Side-chain variants of a minibinder against nucleoid-associated protein CMG64_01665

The target was nucleoid-associated protein CMG64_01665 from a Marinimicrobia bacterium, or possibly one domain of it: MFSKGMGGMMKKAQQMQKEMARIQKEIEDLELEGQSGGGMVKVLVNGKKNILSIDIDPEVMSEDKEMLEDLVLSAVNQALDNVDKTSKEKMGPLASGLNIPGLF

The starting design was a 92-residue minibinder: SGKEIRESFKKELKEKADSVSNLSKKERKRIKDYIDKVFDEIPAENVEALTFAAILFSLILFLAQFLGLSADAVLKAMEDVAKEVLDEVKNN

Structure prediction before any mutation:
Amino acid sequence: MFSKGMGGMMKKAQQMQKEMARIQKEIEDLELEGQSGGGMVKVLVNGKKNILSIDIDPEVMSEDKEMLEDLVLSAVNQALDNVDKTSKEKMGPLASGLNIPGLF
Amino acid sequence: SGKEIRESFKKELKEKADSVSNLSKKERKRIKDYIDKVFDEIPAENVEALTFAAILFSLILFLAQFLGLSADAVLKAMEDVAKEVLDEVKNN
């Protein structure tokens, strides 16, 4: 793979750097939801994994404390997992564009 | 100057390595030591080679963060980049 000088590889590297910056901003701007209890607890997180809101249906407030805590934890973890899944999907084009031996 | 550029790239890359949360402190240190080793082998006046290595190492660390790459995978990819960069320096 030594067919071209560094100038051509540099241009491709700079294009990938621009794509990395674009993808990072898309990830940071994500807002994704997690749910539990059939939607009775909903959690919204952003791409930086800050929790933006927790919405608990009043009907679930009659559950015991441990059940409510488990529902909130489940919804939070689902929201965070959704961010991770979406972030990995956005990396796909960038990862496939790299042709560095040993990276994959 | 080229020396200042080289030290700036090393600092930025080591900070990015510290942000790869799936790696242990020891693993991040291995990566940071390798960054120092590679960049110290590139002549300071060859800013193009310094810049190329910095961009690709940054991409590798970015992918490591989001894809959960192992330290060995990161180091192997960096080694492959280093071989390519240093071969180009030798041929010029």
């Amino acid at each position: 793979m030594f067919s071209k000088g560094m100038g051509g590889m540099m241009k491709k590297a700079q294009q990938m750097q621009k794509e990395m910056a674009r993808i990072q901003k898309e990830i940071e701007d994500l807002e994704l939801e997690g749910q539990s209890g059939g939607g009775m607890v909903k959690v919204l997180v952003n791409g930086k994994k800050n929790i933006l809101s927790i919405d608990i249906d009043p009907e679930v407030m009659s559950e015991d404390k441990e059940m409510l805590e488990d529902l909130v934890l489940s919804a939070v973890n689902q929201a965070l997992d959704n961010v991770d899944k979406t972030s990995k999907e956005k990396m796909g084009p960038l990862a496939s564009g790299l042709n560095i031996p040993g990276l994959f | 100057s080229g020396k200042e550029i080289r030290e700036s790239f090393k600092k930025e890359l080591k900070e990015k390595a510290d942000s790869v949360s799936n790696l242990s402190k020891k693993e991040r240190k291995r990566i940071k030591d390798y960054i120092d080793k590679v960049f110290d082998e590139i002549p300071a006046e060859n800013v193009e080679a310094l810049t190329f290595a910095a961009i690709l190492f940054s991409l590798i660390l970015f992918l490591a963060q989001f894809l959960g790459l192992s330290a060995d995978a990161v180091l192997k990819a960096m080694e492959d980049v280093a071989k390519e960069v240093l071969d180009e320096v030798k041929n010029n």

The site was largely helical and rich in methionine, whose flexible, nonpolar side chain molds itself around hydrophobic partners. Along the binder's third helix, E48, T51 and F52 covered target residues M6 to A13, I55 met target A13 and Q17, and L59, F62, L63 and F66 lay across a surface that included target M16, M20, I27, M91 and L94. The fourth helix reached target M6 and the loop around target L103. All structures and changes in binding described here were predicted by computation, and none was observed in an experiment. Each mutant was made from, and compared with, the best binder up to that point, called the parent.

I55Q/L59W was predicted to diminish binding severely. In the parent, I55 rested on target A13 and Q17, and L59 on target M16, M20 and L94, but the mutant could not be placed reliably. A polar amide and a bulky indole may each have disrupted the middle of the interface.

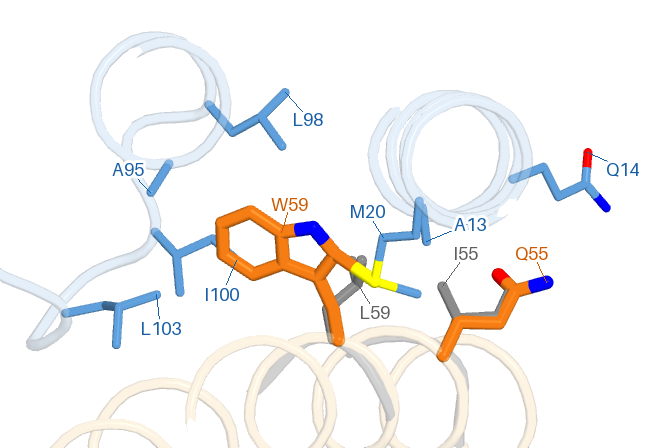
I55Q/L59W is shown with old side chains in gray, new ones in orange and target residues, including A13, M20 and L98, in blue. Only one of the repeated predictions is pictured each time, with dashes for its possible hydrogen bonds; some don't hold up in repeat predictions, and the text doesn't count them.

K76T, in the fourth helix, was predicted to be neutral. The lysine had only grazed target P101 and G102. Threonine settled against G102, and binder F52 gained target F2, without evident benefit.

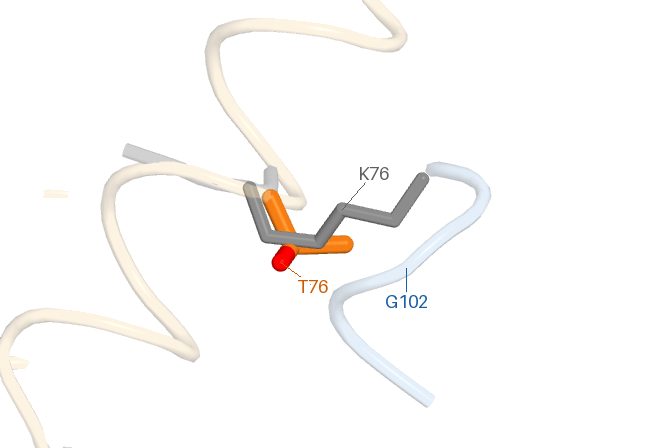
K76T is shown beside target G102.

F62Y/A77E was computed to be unfavorable. F62 had contacted target M20, Q24, M91 and L94, and A77 had touched target L103, whereas the mutant gave no dependable complex. Either a hydroxyl or a carboxylate could have been costly to bury in these mostly nonpolar surroundings.

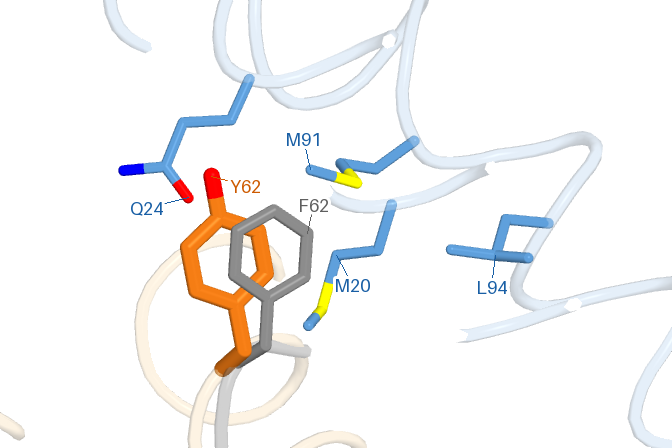
F62Y is shown among target M20, Q24, M91 and L94.

A77V was predicted to be tolerated, with no gain. The larger side chain exchanged target L103 for I100. Binder L67 picked up target K88 and L103, while binder L63 lost target L98, so the shifts may have offset one another.

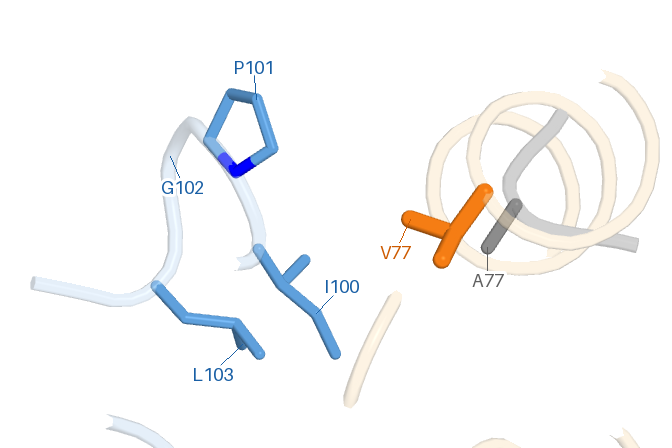
A77V is shown with target I100 through L103.

A77L/D80L scored about level with the parent. L77 only brushed target F104, and L80 gave up both the aspartate's contact with target P101 and its hydrogen bond to the backbone of target G102. Binder L67 again reached target K88. The hydrogen bond appeared dispensable, as such bonds often are where water can replace them.

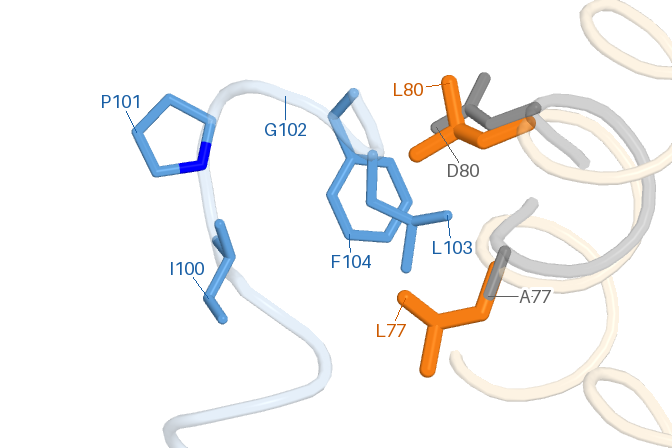
A77L/D80L is shown with target I100 through F104.

E48R/E88R left predicted binding essentially unchanged. Both positions kept their contact with target M6, and R88 added target M9, while binder L67 and E84 gained target K88 and F2, respectively. Tolerance of two charge reversals suggested that these side chains met the methionine mainly through their aliphatic stems.

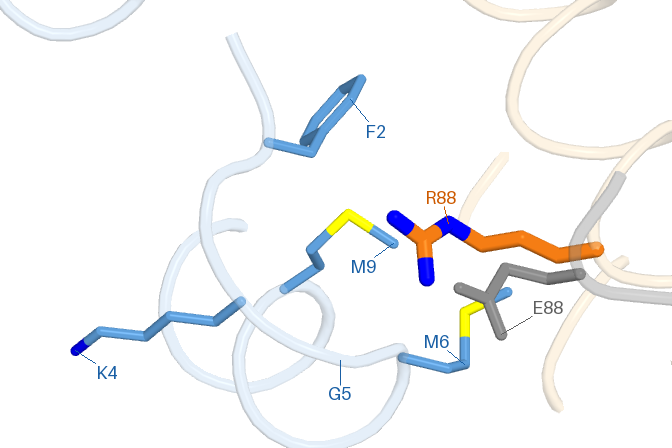
E88R is shown near target F2, M6 and M9.

I55F was predicted to be damaging. The isoleucine's fit against target A13 and Q17 gave way to an uncertain binding arrangement. Since phenylalanine is also hydrophobic, this single mutation suggested that size and shape mattered at position 55.

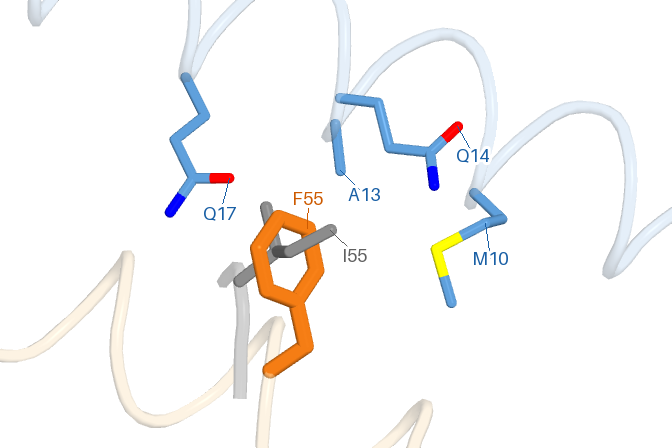
I55F is shown with target M10, A13, Q14 and Q17.

E48I/T51F scored below the parent. E48 had lain against target M6 and T51 against target M10, and the mutant had no well-defined placement. An aromatic ring may have crowded the space that threonine occupied, although neither mutation was tested alone.

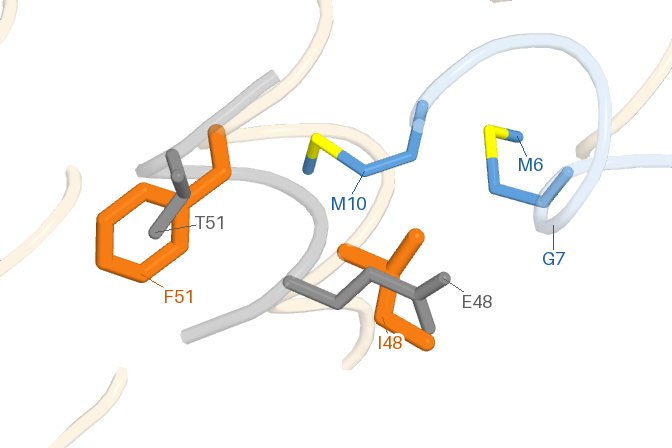
E48I/T51F is shown beside target M6, G7 and M10.

With L59S, predicted binding was weaker. Leucine had bridged target M16, M20 and L94, whereas serine scarcely reached M16. Binder F62 lost target L94, and binder L63 traded target L98 for M20. The small polar residue probably left a hydrophobic hollow unfilled and unsettled its neighbors.

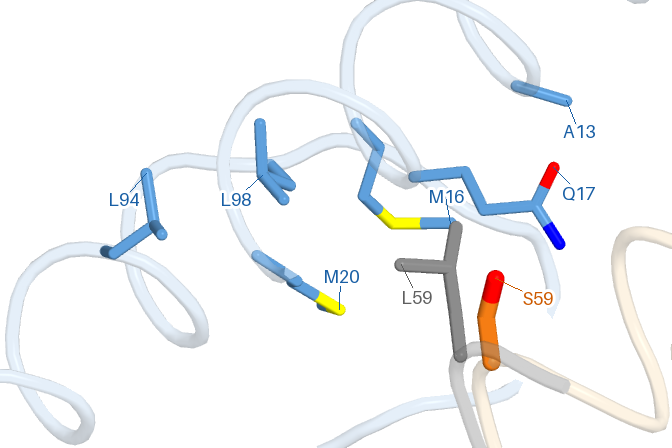
L59S is shown among target residues including M16, M20 and L94.

F62T/D80K was predicted to boost binding, and it replaced the starting design as the parent. T62 kept target M20 and Q24 but released M91 and L94, and binder L63 gained target M20. K80 lost the aspartate's hydrogen bond and only skimmed target G102 and L103. The thinner contacts did not readily explain the gain. Removing the ring may have let the helix seat better, but the two mutations were not separated.

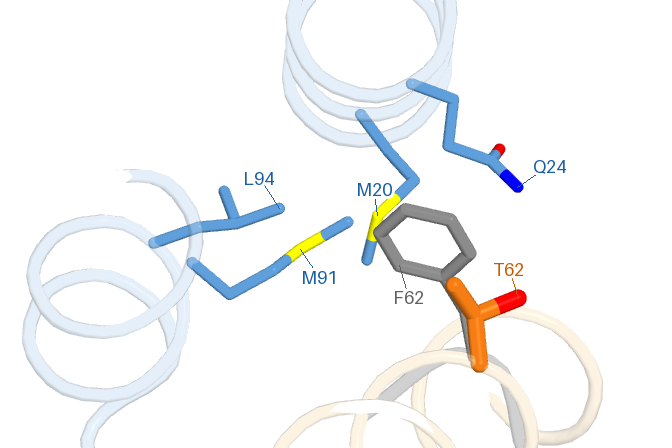
F62T is shown among target M20, Q24, M91 and L94.

E48L/A49W was computed to be neutral. Tryptophan lay against target M6 and M9, where alanine had hardly reached M6, but L48 held M6 more loosely than glutamate had. The added hydrophobic bulk brought no net advantage.

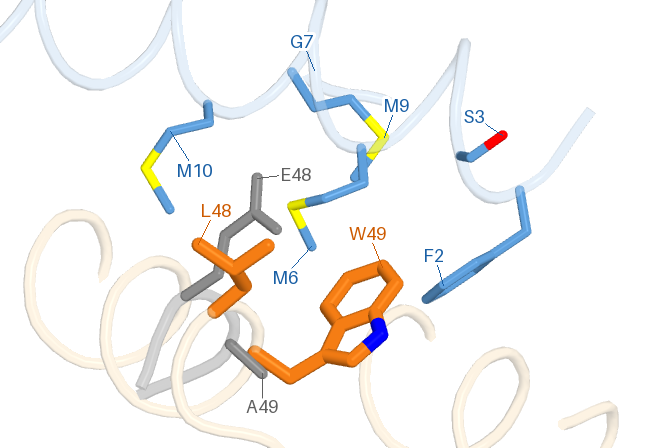
E48L/A49W is shown near target M6, M9 and M10.

I55H/N92S scored far below the parent. Histidine kept target A13 but contacted Q14 instead of Q17, and binder E48 lost target M6. Binder position 92 made no lasting contact before or after, so the polar ring at 55 was the likelier cause, in keeping with the earlier losses when isoleucine was replaced.

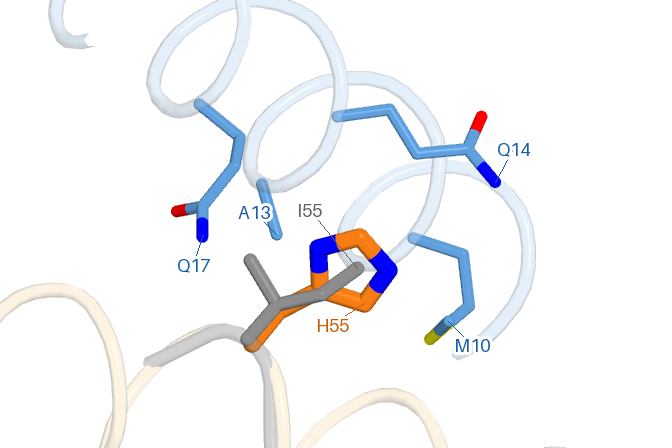
I55H is shown with target M10, A13, Q14 and Q17.

N92M made no appreciable difference to predicted binding. The binder's previously unengaged last residue now touched target M1, and binder K80 gained target P101. Contact between two chain ends may have been too mobile to contribute much.

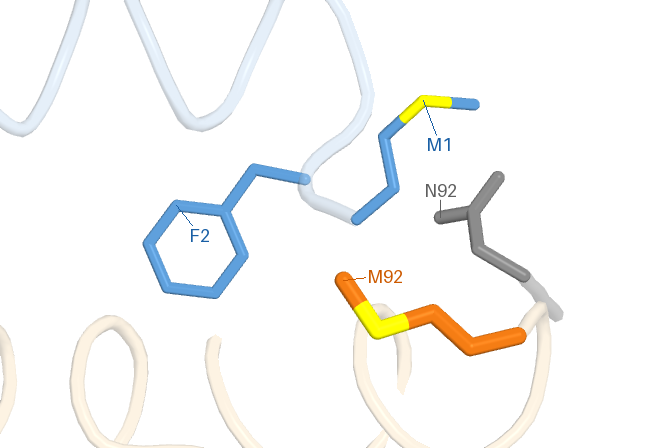
N92M is shown beside target M1 and F2.

F66Y was predicted to be advantageous and was carried forward. Tyrosine preserved the ring's contacts with target I27, S87 and M91 and added Q24. Its hydroxyl plausibly suited this partly polar patch, although no hydrogen bond was identified.

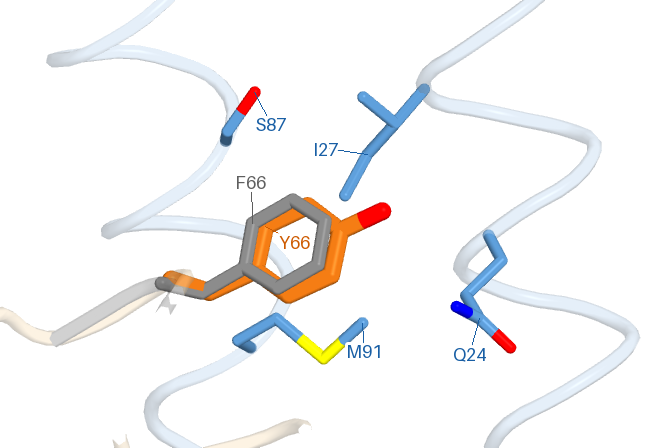
F66Y is shown among target Q24, I27, S87 and M91.

E48L/L67E was computed to be unfavorable. L48 contacted target F2 and M10, where glutamate had only brushed M10. L67 had rested on target K88 and M91, whereas E67 touched target A95 and hydrogen-bonded to the backbone of target G92. Because E48L had been tolerated in another pairing, the more probable cause was the exchange of nonpolar packing for a charge at 67.

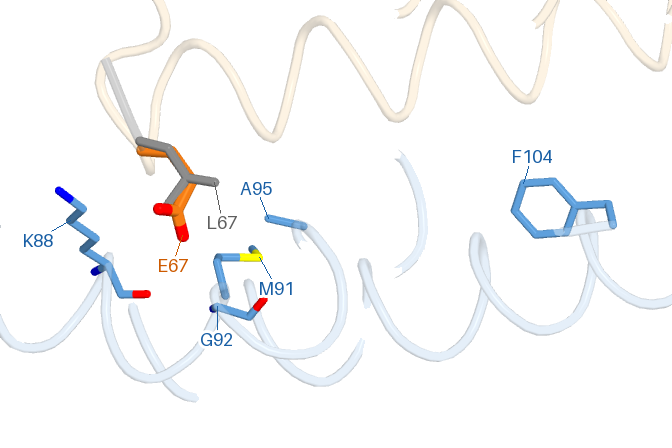
L67E is shown near target K88, M91, G92 and A95.

E48H/T62S was predicted to be tolerated, without improving on the parent. Histidine made fuller contact with target M10, serine retained target M20, and binder L67 lost target M91. Threonine's extra methyl group did not appear essential.

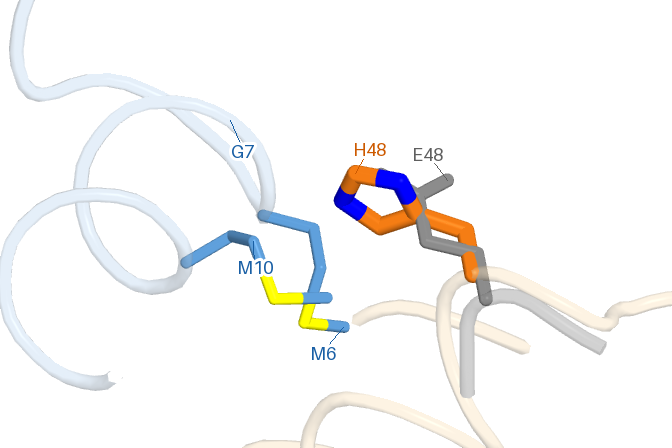
E48H is shown beside target M6, G7 and M10.

With F52V/N92V, predicted binding was stronger, and both mutations were kept. V52 retained target M6, M9 and M10 while giving up A13. Binder E48 and A49 closed on target M10 and M6, respectively, and binder E88 moved from target M6 to G5. Binder position 92 still had no stable partner, so the smaller residue at 52 may have allowed a closer fit, though its effect was not isolated.

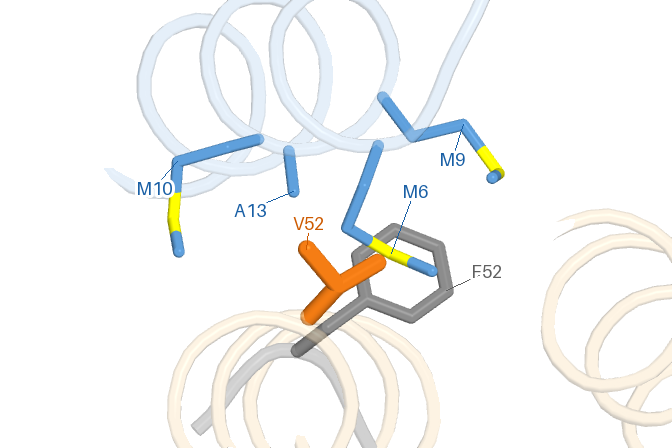
F52V is shown among target M6, M9, M10 and A13.

The best design carried F52V/T62 packing changes among its five mutations, F52V/F62T/F66Y/D80K/N92V. It scored far above the start and had a confidently predicted interface: SGKEIRESFKKELKEKADSVSNLSKKERKRIKDYIDKVFDEIPAENVEALTVAAILFSLILTLAQYLGLSADAVLKAMEKVAKEVLDEVKNV

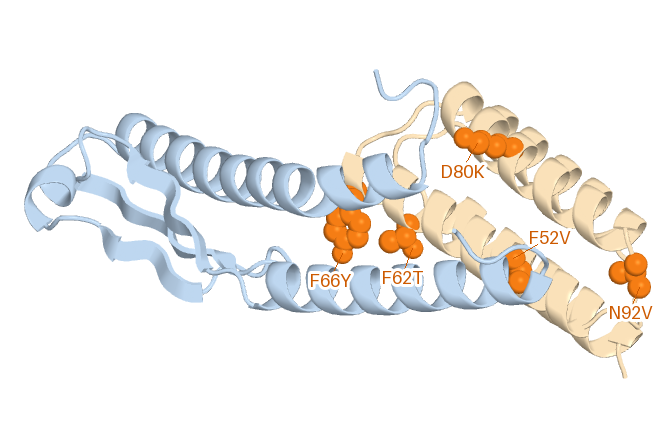
The whole complex is shown with the target in pale blue, the binder in pale orange and the side chains that differ from the start as orange spheres.

The predictions favored a binder whose third helix laid moderately sized nonpolar side chains along the target's methionines. Binder I55 belonged against target A13 and Q17, L59 against target M16 and M20, and L63 and L67 around target M91. Tyrosine was preferred at binder position 66, where the target mixed polar and nonpolar groups. Compact residues, valine at 52 and threonine or serine at 62, also fitted, although that evidence came from paired mutations. The fourth helix and the binder's C terminus were generally more permissive. The predictions argued against rings or polar groups at 55 and a small polar residue at 59 and, less directly, against large aromatics at 51 or 59, tyrosine at 62 and glutamate at 67 or 77.